Scientist: The target is a YdhG-like domain-containing protein: MKTANLQIPAPGGDVGKVFATYPAPARKLLLAIRGMLYETADSLPEAGRITETLKWGEPAYLTSAPKSGTTIRLAWSPKRPDSAGIFVNCQTTLLDEWRTLYGETLDLVGNRELRLPLGAPLPADPIRHCLAMALTYHQRKPAQ

The starting minibinder is: QVDQKIVERMREAVRQRVKGYKGEEALAELRAEADDLDEEYGPKYGDALEAIFEEFKRKIEAAQ

Predicted starting complex, target first:
């Protein structure tokens, strides 16, 4: 594998401000997930460029040129202070696919959330795989 | 440049998605529908969709 030193940009502007509002444990966890997301996209030739923005007030990650995957949002809520979440479009099959692979390892909630406890070690390899599946979701459809 | 018929179609989709929900459940459905519409219409209609999101967020919060 040929991988240059990846330079992950700091979250800028309004996205950075939103991360700054999260409690330190949640912010640290979600920034680690953000790093995995950029690393995973860089490692996949079929993945498009990451665009970081806010969607519905939350950090969001889109792919472009090509639009290879579905939008991923990273968020923490005071309503569930001991966890943070990776969110995907509820009309995708991602949660069902993730549940088949990692239902015994990951806390997969409903059809849109991978829930991450703040006080536990991150199961990095399963999470990287889930991110790869989201980042390539539209590329994985069979050709006619 | 945006087609107002498409904007109204998006608004109706949001209205139907959040119908029958209240409070935090309605906000969750609102975000879910916004994600779906953004996937389809986001490149051209992103500003209109954000406006629709804020409109319904305010309605849901005011009803609490």
């Amino acid at each position: 594998m040929k991988t240059a030193n990846l330079q992950i940009p700091a979250p800028g502007g309004d996205v950075g401000k939103v991360f700054a509002t999260y409690p330190a444990p949640a912010r640290k966890l979600l920034l680690a997930i953000r790093g995995m997301l950029y690393e995973t996209a860089d490692s996949l030739p079929e993945a498009g460029r990451i665009t970081e923005t806010l969607k519905w007030g939350e950090p969001a990650y889109l792919t472009s040129a090509p639009k290879s995957g579905t939008t991923i949002r990273l968020a923490w809520s005071p309503k569930r202070p001991d966890s943070a979440g990776i969110f995907v479009n509820c009309q995708t099959t991602l949660l069902d696919e993730w549940r088949t692979l990692y239902g015994e390892t990951l806390d997969l909630v409903g059809n849109r959330e991978l829930r991450l406890p703040l006080g536990a070690p991150l199961p990095a390899d399963p999470i990287r795989h889930c991110l790869a599946m989201a980042l390539t979701y539209h590329q994985r459809k069979p050709a006619q | 440049q945006v087609d107002q018929k498409i904007v109204e179609r998006m608004r109706e989709a949001v209205r139907q998605r959040v119908k029958g929900y209240k409070g935090e459940e309605a906000l969750a459905e609102l975000r879910a529908e916004a994600d779906d519409l953004d996937e389809e219409y986001g490149p051209k209609y992103g500003d209109a969709l954000e406006a629709i999101f804020e409109e319904f967020k305010r309605k849901i919060e005011a009803a609490q």

Colleague: Every structure and outcome here is a computed prediction, with no experiment behind it.

Scientist: Could R31K, in the binder's second helix, weaken the interaction with the target?

Colleague: Unlikely; it is predicted to strengthen it, and this candidate becomes the incumbent. The arginine rests against target W56, with its positive charge near target R73. Lysine keeps the W56 contact and forms a salt bridge with target E58, while binder A32 comes to touch target R112. Relief from charge repulsion may contribute.

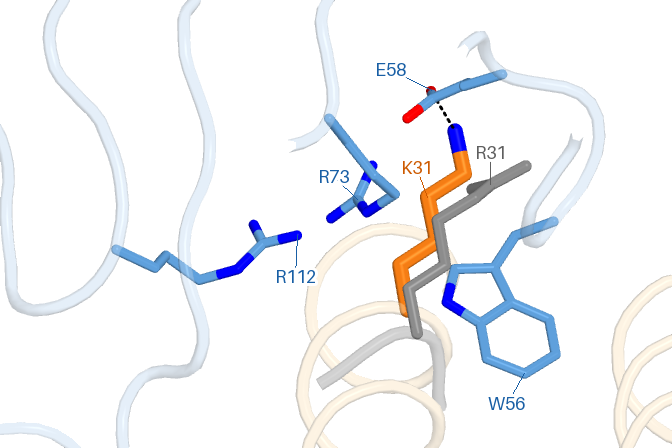
R31K with target W56, E58, R73 and R112, showing the old side chain in gray, the new in orange and target residues in blue. Throughout, dashed lines are the polar contacts of just the one model drawn; some don't hold up in repeat predictions, and the text doesn't count them.

Scientist: Does D35E improve the binder's affinity?

Colleague: No, predicted affinity drops sharply. Binder D35 hydrogen-bonds to target W56 and pairs with the charge of target R73. With glutamate, no reliable complex emerges. The charge is unchanged, so the extra methylene probably pushes the carboxylate out of register with its partners.

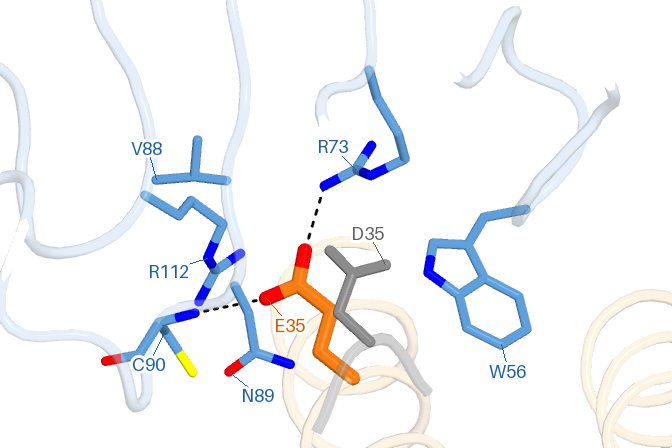
D35E among target W56, R73, N89 and R112.

Scientist: Estimate whether D38E improves, impairs or maintains binding.

Colleague: It is expected to impair it severely. Binder D38 lies against target K55 and W56, forming a salt bridge with the lysine. The glutamate candidate cannot be placed with confidence, which suggests that this site also depends on the acid's short reach.

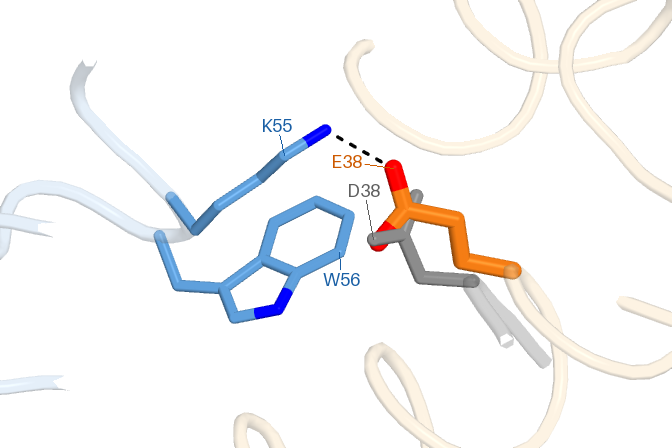
D38E beside target K55 and W56.

Scientist: Is A34E harmful or helpful to the complex?

Colleague: Very harmful, by the prediction. Binder A34 puts its methyl group against target W56, and with glutamate the binding arrangement becomes uncertain. A carboxylate is costly to strip of water, and the largely nonpolar indole probably offers little in return.

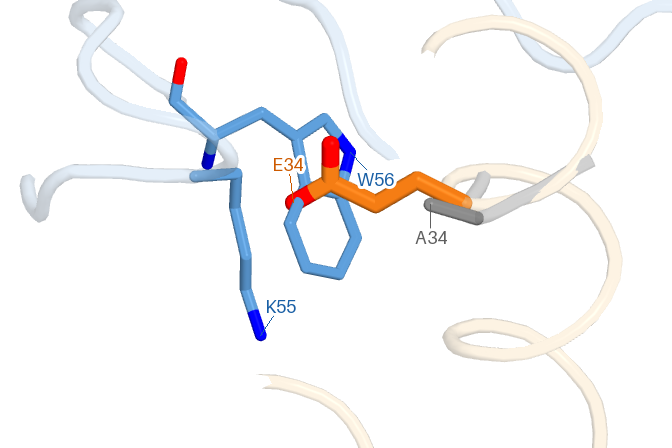
A34E laid onto the earlier design's pose, with target K55 and W56.

Scientist: Tell me whether E39N leaves binding better or worse than the incumbent's.

Colleague: Far worse, as modelled. Binder E39 makes a salt bridge with target K67 and hydrogen bonds to target T70 and H138. Asparagine yields no dependable pose. Being shorter and neutral, it presumably cannot sustain that polar network.

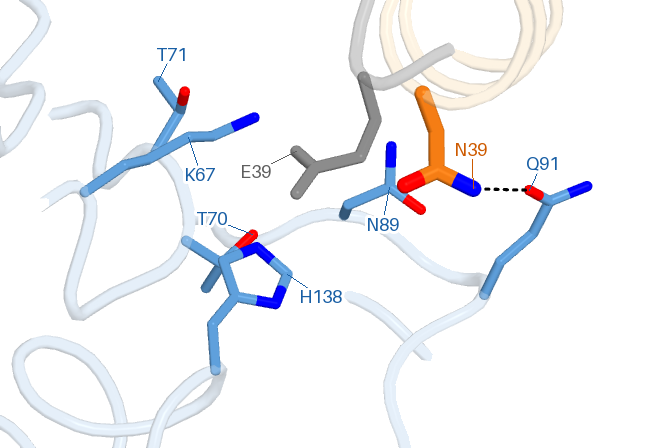
E39N with target K67, T70, N89 and H138.

Scientist: Does A34Y give the target a stronger partner than the incumbent?

Colleague: No, a much weaker one is predicted. Alanine's contact with target W56 gives way to a complex with no trustworthy geometry. Aromatic rings can stack, but tyrosine's large, rigid ring may not fit at this spot.

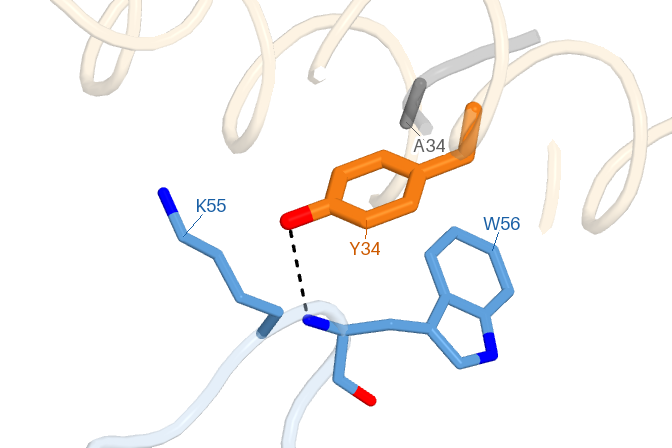
A34Y next to target K55 and W56.

Scientist: Could K31G weaken the interaction?

Colleague: Yes, it is expected to weaken it greatly, and the binder's placement becomes doubtful. Glycine removes the side chain that touches target W56 and pairs with target E58. Its flexibility may also destabilize the binder's helix.

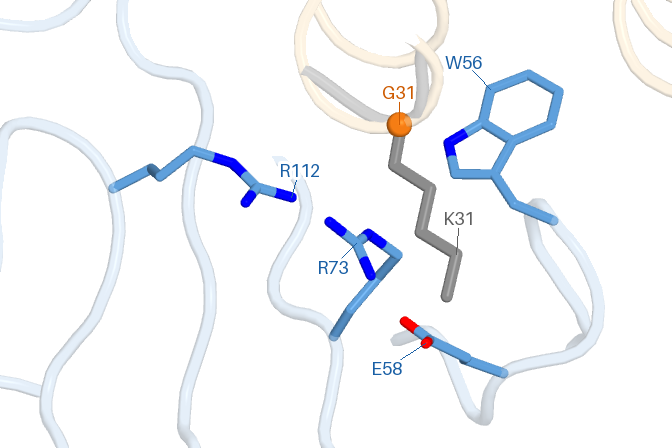
K31G laid onto the earlier design's pose, with target W56, E58, R73 and R112.

Scientist: Can you tell me whether F53W improves affinity?

Colleague: No, computed affinity falls. Binder F53 sits against target W56, and so does the replacement tryptophan, so the contacts don't explain the loss. The larger ring may be harder to accommodate.

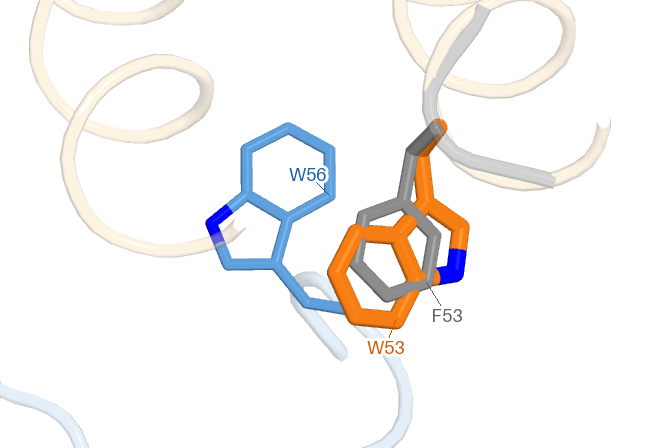
F53W alongside target W56.

Scientist: Would you estimate that E39M improves, impairs or maintains binding?

Colleague: The prediction is that it impairs it badly, leaving no convincing bound arrangement. Methionine is long enough, but lacks the carboxylate that binder E39 offers target K67, T70 and H138. Reach alone therefore seems insufficient.

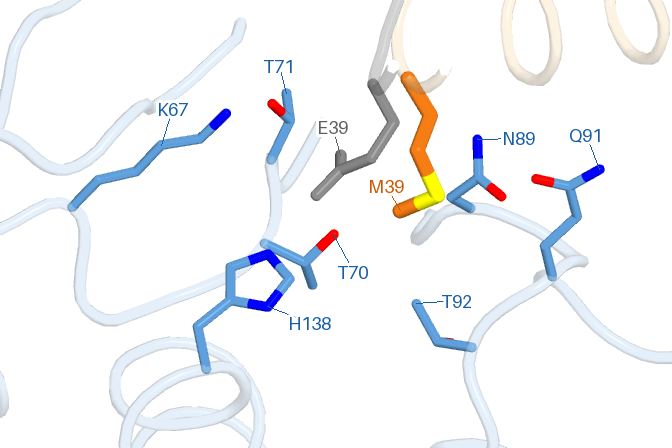
E39M among target K67, T70, Q91 and H138.

Scientist: Does D36Y harm or help the complex?

Colleague: It is predicted to help, and the incumbent becomes R31K+D36Y. Binder D36 touches target Q91 and hydrogen-bonds to it; tyrosine gives up the bond but still leans on that loop residue. Elsewhere, binder E24 gains a salt bridge with target K79, and binder E39 settles against target T70. The benefit could come from the ring's broad surface or from those adjustments.

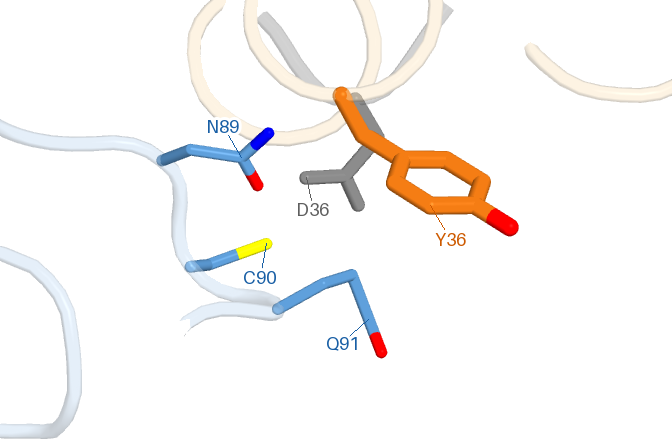
D36Y beside target N89, C90 and Q91.

Scientist: Tell me whether reverting with K31R leaves binding better or worse now.

Colleague: Worse, in the prediction, so lysine stays. Both residues form a salt bridge with target E58. Arginine adds packing on target W56 and E58 and a hydrogen bond to the W56 backbone, but brings its charge near target R73. Binder R17 likewise approaches target R112, and the contacts just gained by binder E24 and E39 disappear. These costs seem to outweigh the additions.

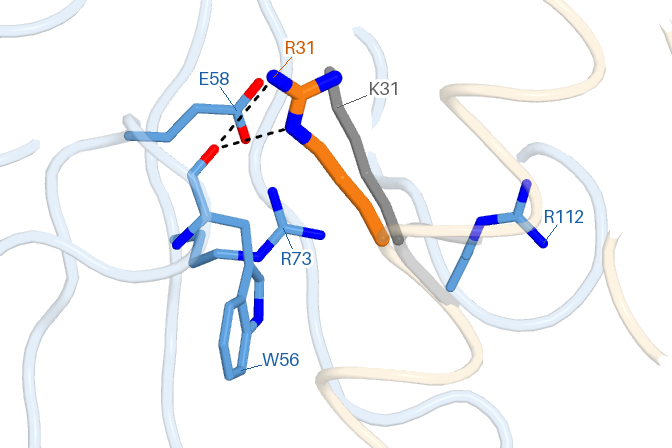
K31R with target W56, E58, R73 and R112.

Scientist: Could you check whether A34L makes a stronger partner for the target?

Colleague: Yes, a far stronger one is predicted, making R31K+A34L+D36Y the incumbent. Leucine contacts target W56 as alanine does, but probably covers more of the indole, without glutamate's charge or tyrosine's rigid bulk. Binder K31 also regains its contact with W56, and binder E29 forms a salt bridge with target R112.

There are apparent costs. Binder A28 loses a backbone hydrogen bond to that arginine, binder R17 brings a like charge near it, and binder E24 loses its salt bridge with target K79.

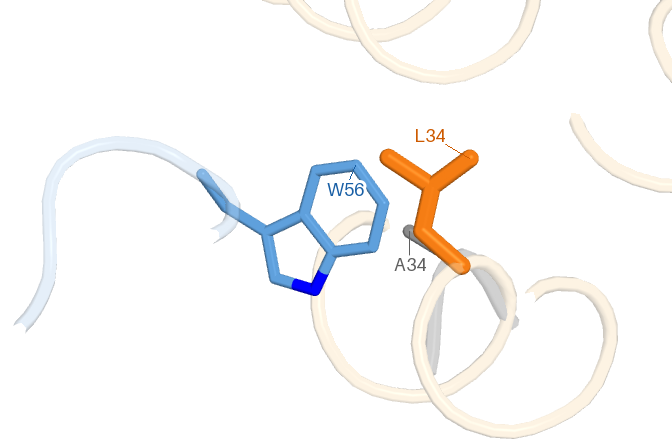
A34L next to target W56.

Scientist: Might E39K weaken the interaction?

Colleague: Yes, a large loss is predicted. In the incumbent, binder E39 hydrogen-bonds to target T70, N89 and H138 and has a backbone hydrogen bond with target K67. Lysine merely rests on target Q91. Binder D35 also stops packing against target R73, and binder E29 loses its pairing with target R112.

New salt bridges, from binder E25 to target K79 and binder D35 to target R112, apparently cannot compensate. The site seems to need a hydrogen-bond acceptor, and lysine's charged tip is a donor.

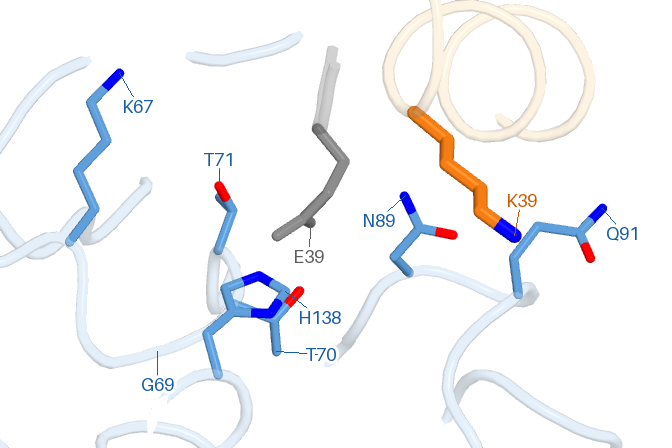
E39K among target K67, T70, N89, Q91 and H138.

Scientist: Does the mutation E50L improve affinity?

Colleague: No, modelled affinity drops. Binder E50 lies against target W56, whereas leucine only grazes it. A more hydrophobic side chain presumably gains little if its shape keeps it from meeting the ring.

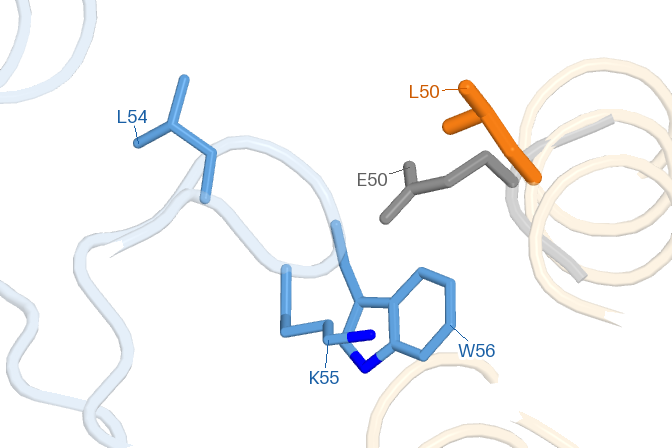
E50L with target L54, K55 and W56.

Scientist: With binder L34 in place, estimate whether K31R improves, impairs or maintains binding.

Colleague: It is expected to roughly maintain it, and the incumbent keeps lysine. Arginine preserves the packing on target W56 and the salt bridge with target E58. It adds a hydrogen bond to the W56 backbone and touches target R73, though repulsion there may offset the gains. The same mutation is unfavorable alongside binder A34, so its effect appears to depend on its neighbors.

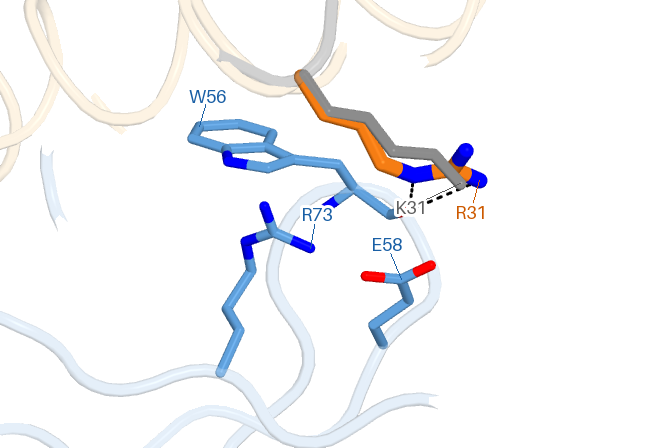
K31R beside target W56, E58 and R73.

Scientist: Is L34Y harmful or helpful?

Colleague: Very harmful, as computed. Leucine nestles against target W56, while the tyrosine candidate finds no credible pose. This echoes A34Y and suggests a limit on size or shape here.

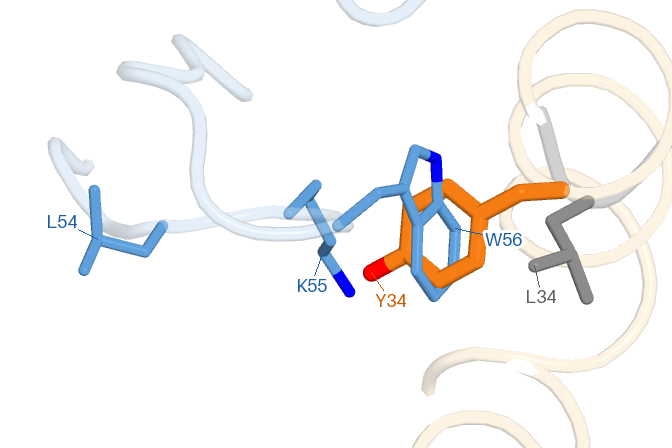
L34Y laid onto the earlier design's pose, with target L54, K55 and W56.

Scientist: Which candidate comes out best overall?

Colleague: R31K+A34L+D36Y, which is predicted to bind far better than the starting design and has a confidently modelled interface. Its sequence is: QVDQKIVERMREAVRQRVKGYKGEEALAELKAELDYLDEEYGPKYGDALEAIFEEFKRKIEAAQ

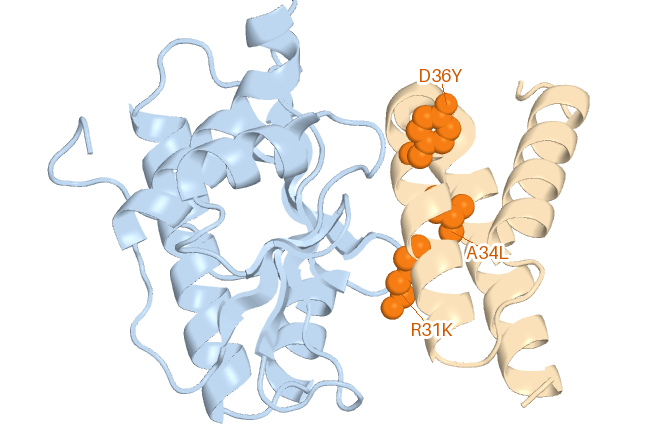
The whole final complex, with the target pale blue, the binder pale orange and the side chains changed by R31K+A34L+D36Y as orange spheres.

Scientist: What does this target want from a binder?

Colleague: The predictions favor a second helix that surrounds the target's loop residue W56 with binder K31, L34, D38, L49, E50 and F53. The largest gain comes from a medium-sized aliphatic side chain at binder position 34. Tyrosine suits position 36, against target Q91. Position 31 favors a positive charge facing target E58, with lysine matching or beating arginine.

They also favor precisely placed acids on the binder: short D35 for target W56 and R73, short D38 for target K55, and longer E39 for target K67, T70, N89 and H138. On the binder, they argue against lengthening either aspartate, neutralizing or reversing the charge at 39, placing glutamate or tyrosine at 34, or using glycine at 31. Tryptophan at 53 and leucine at 50 carry smaller but clear predicted costs.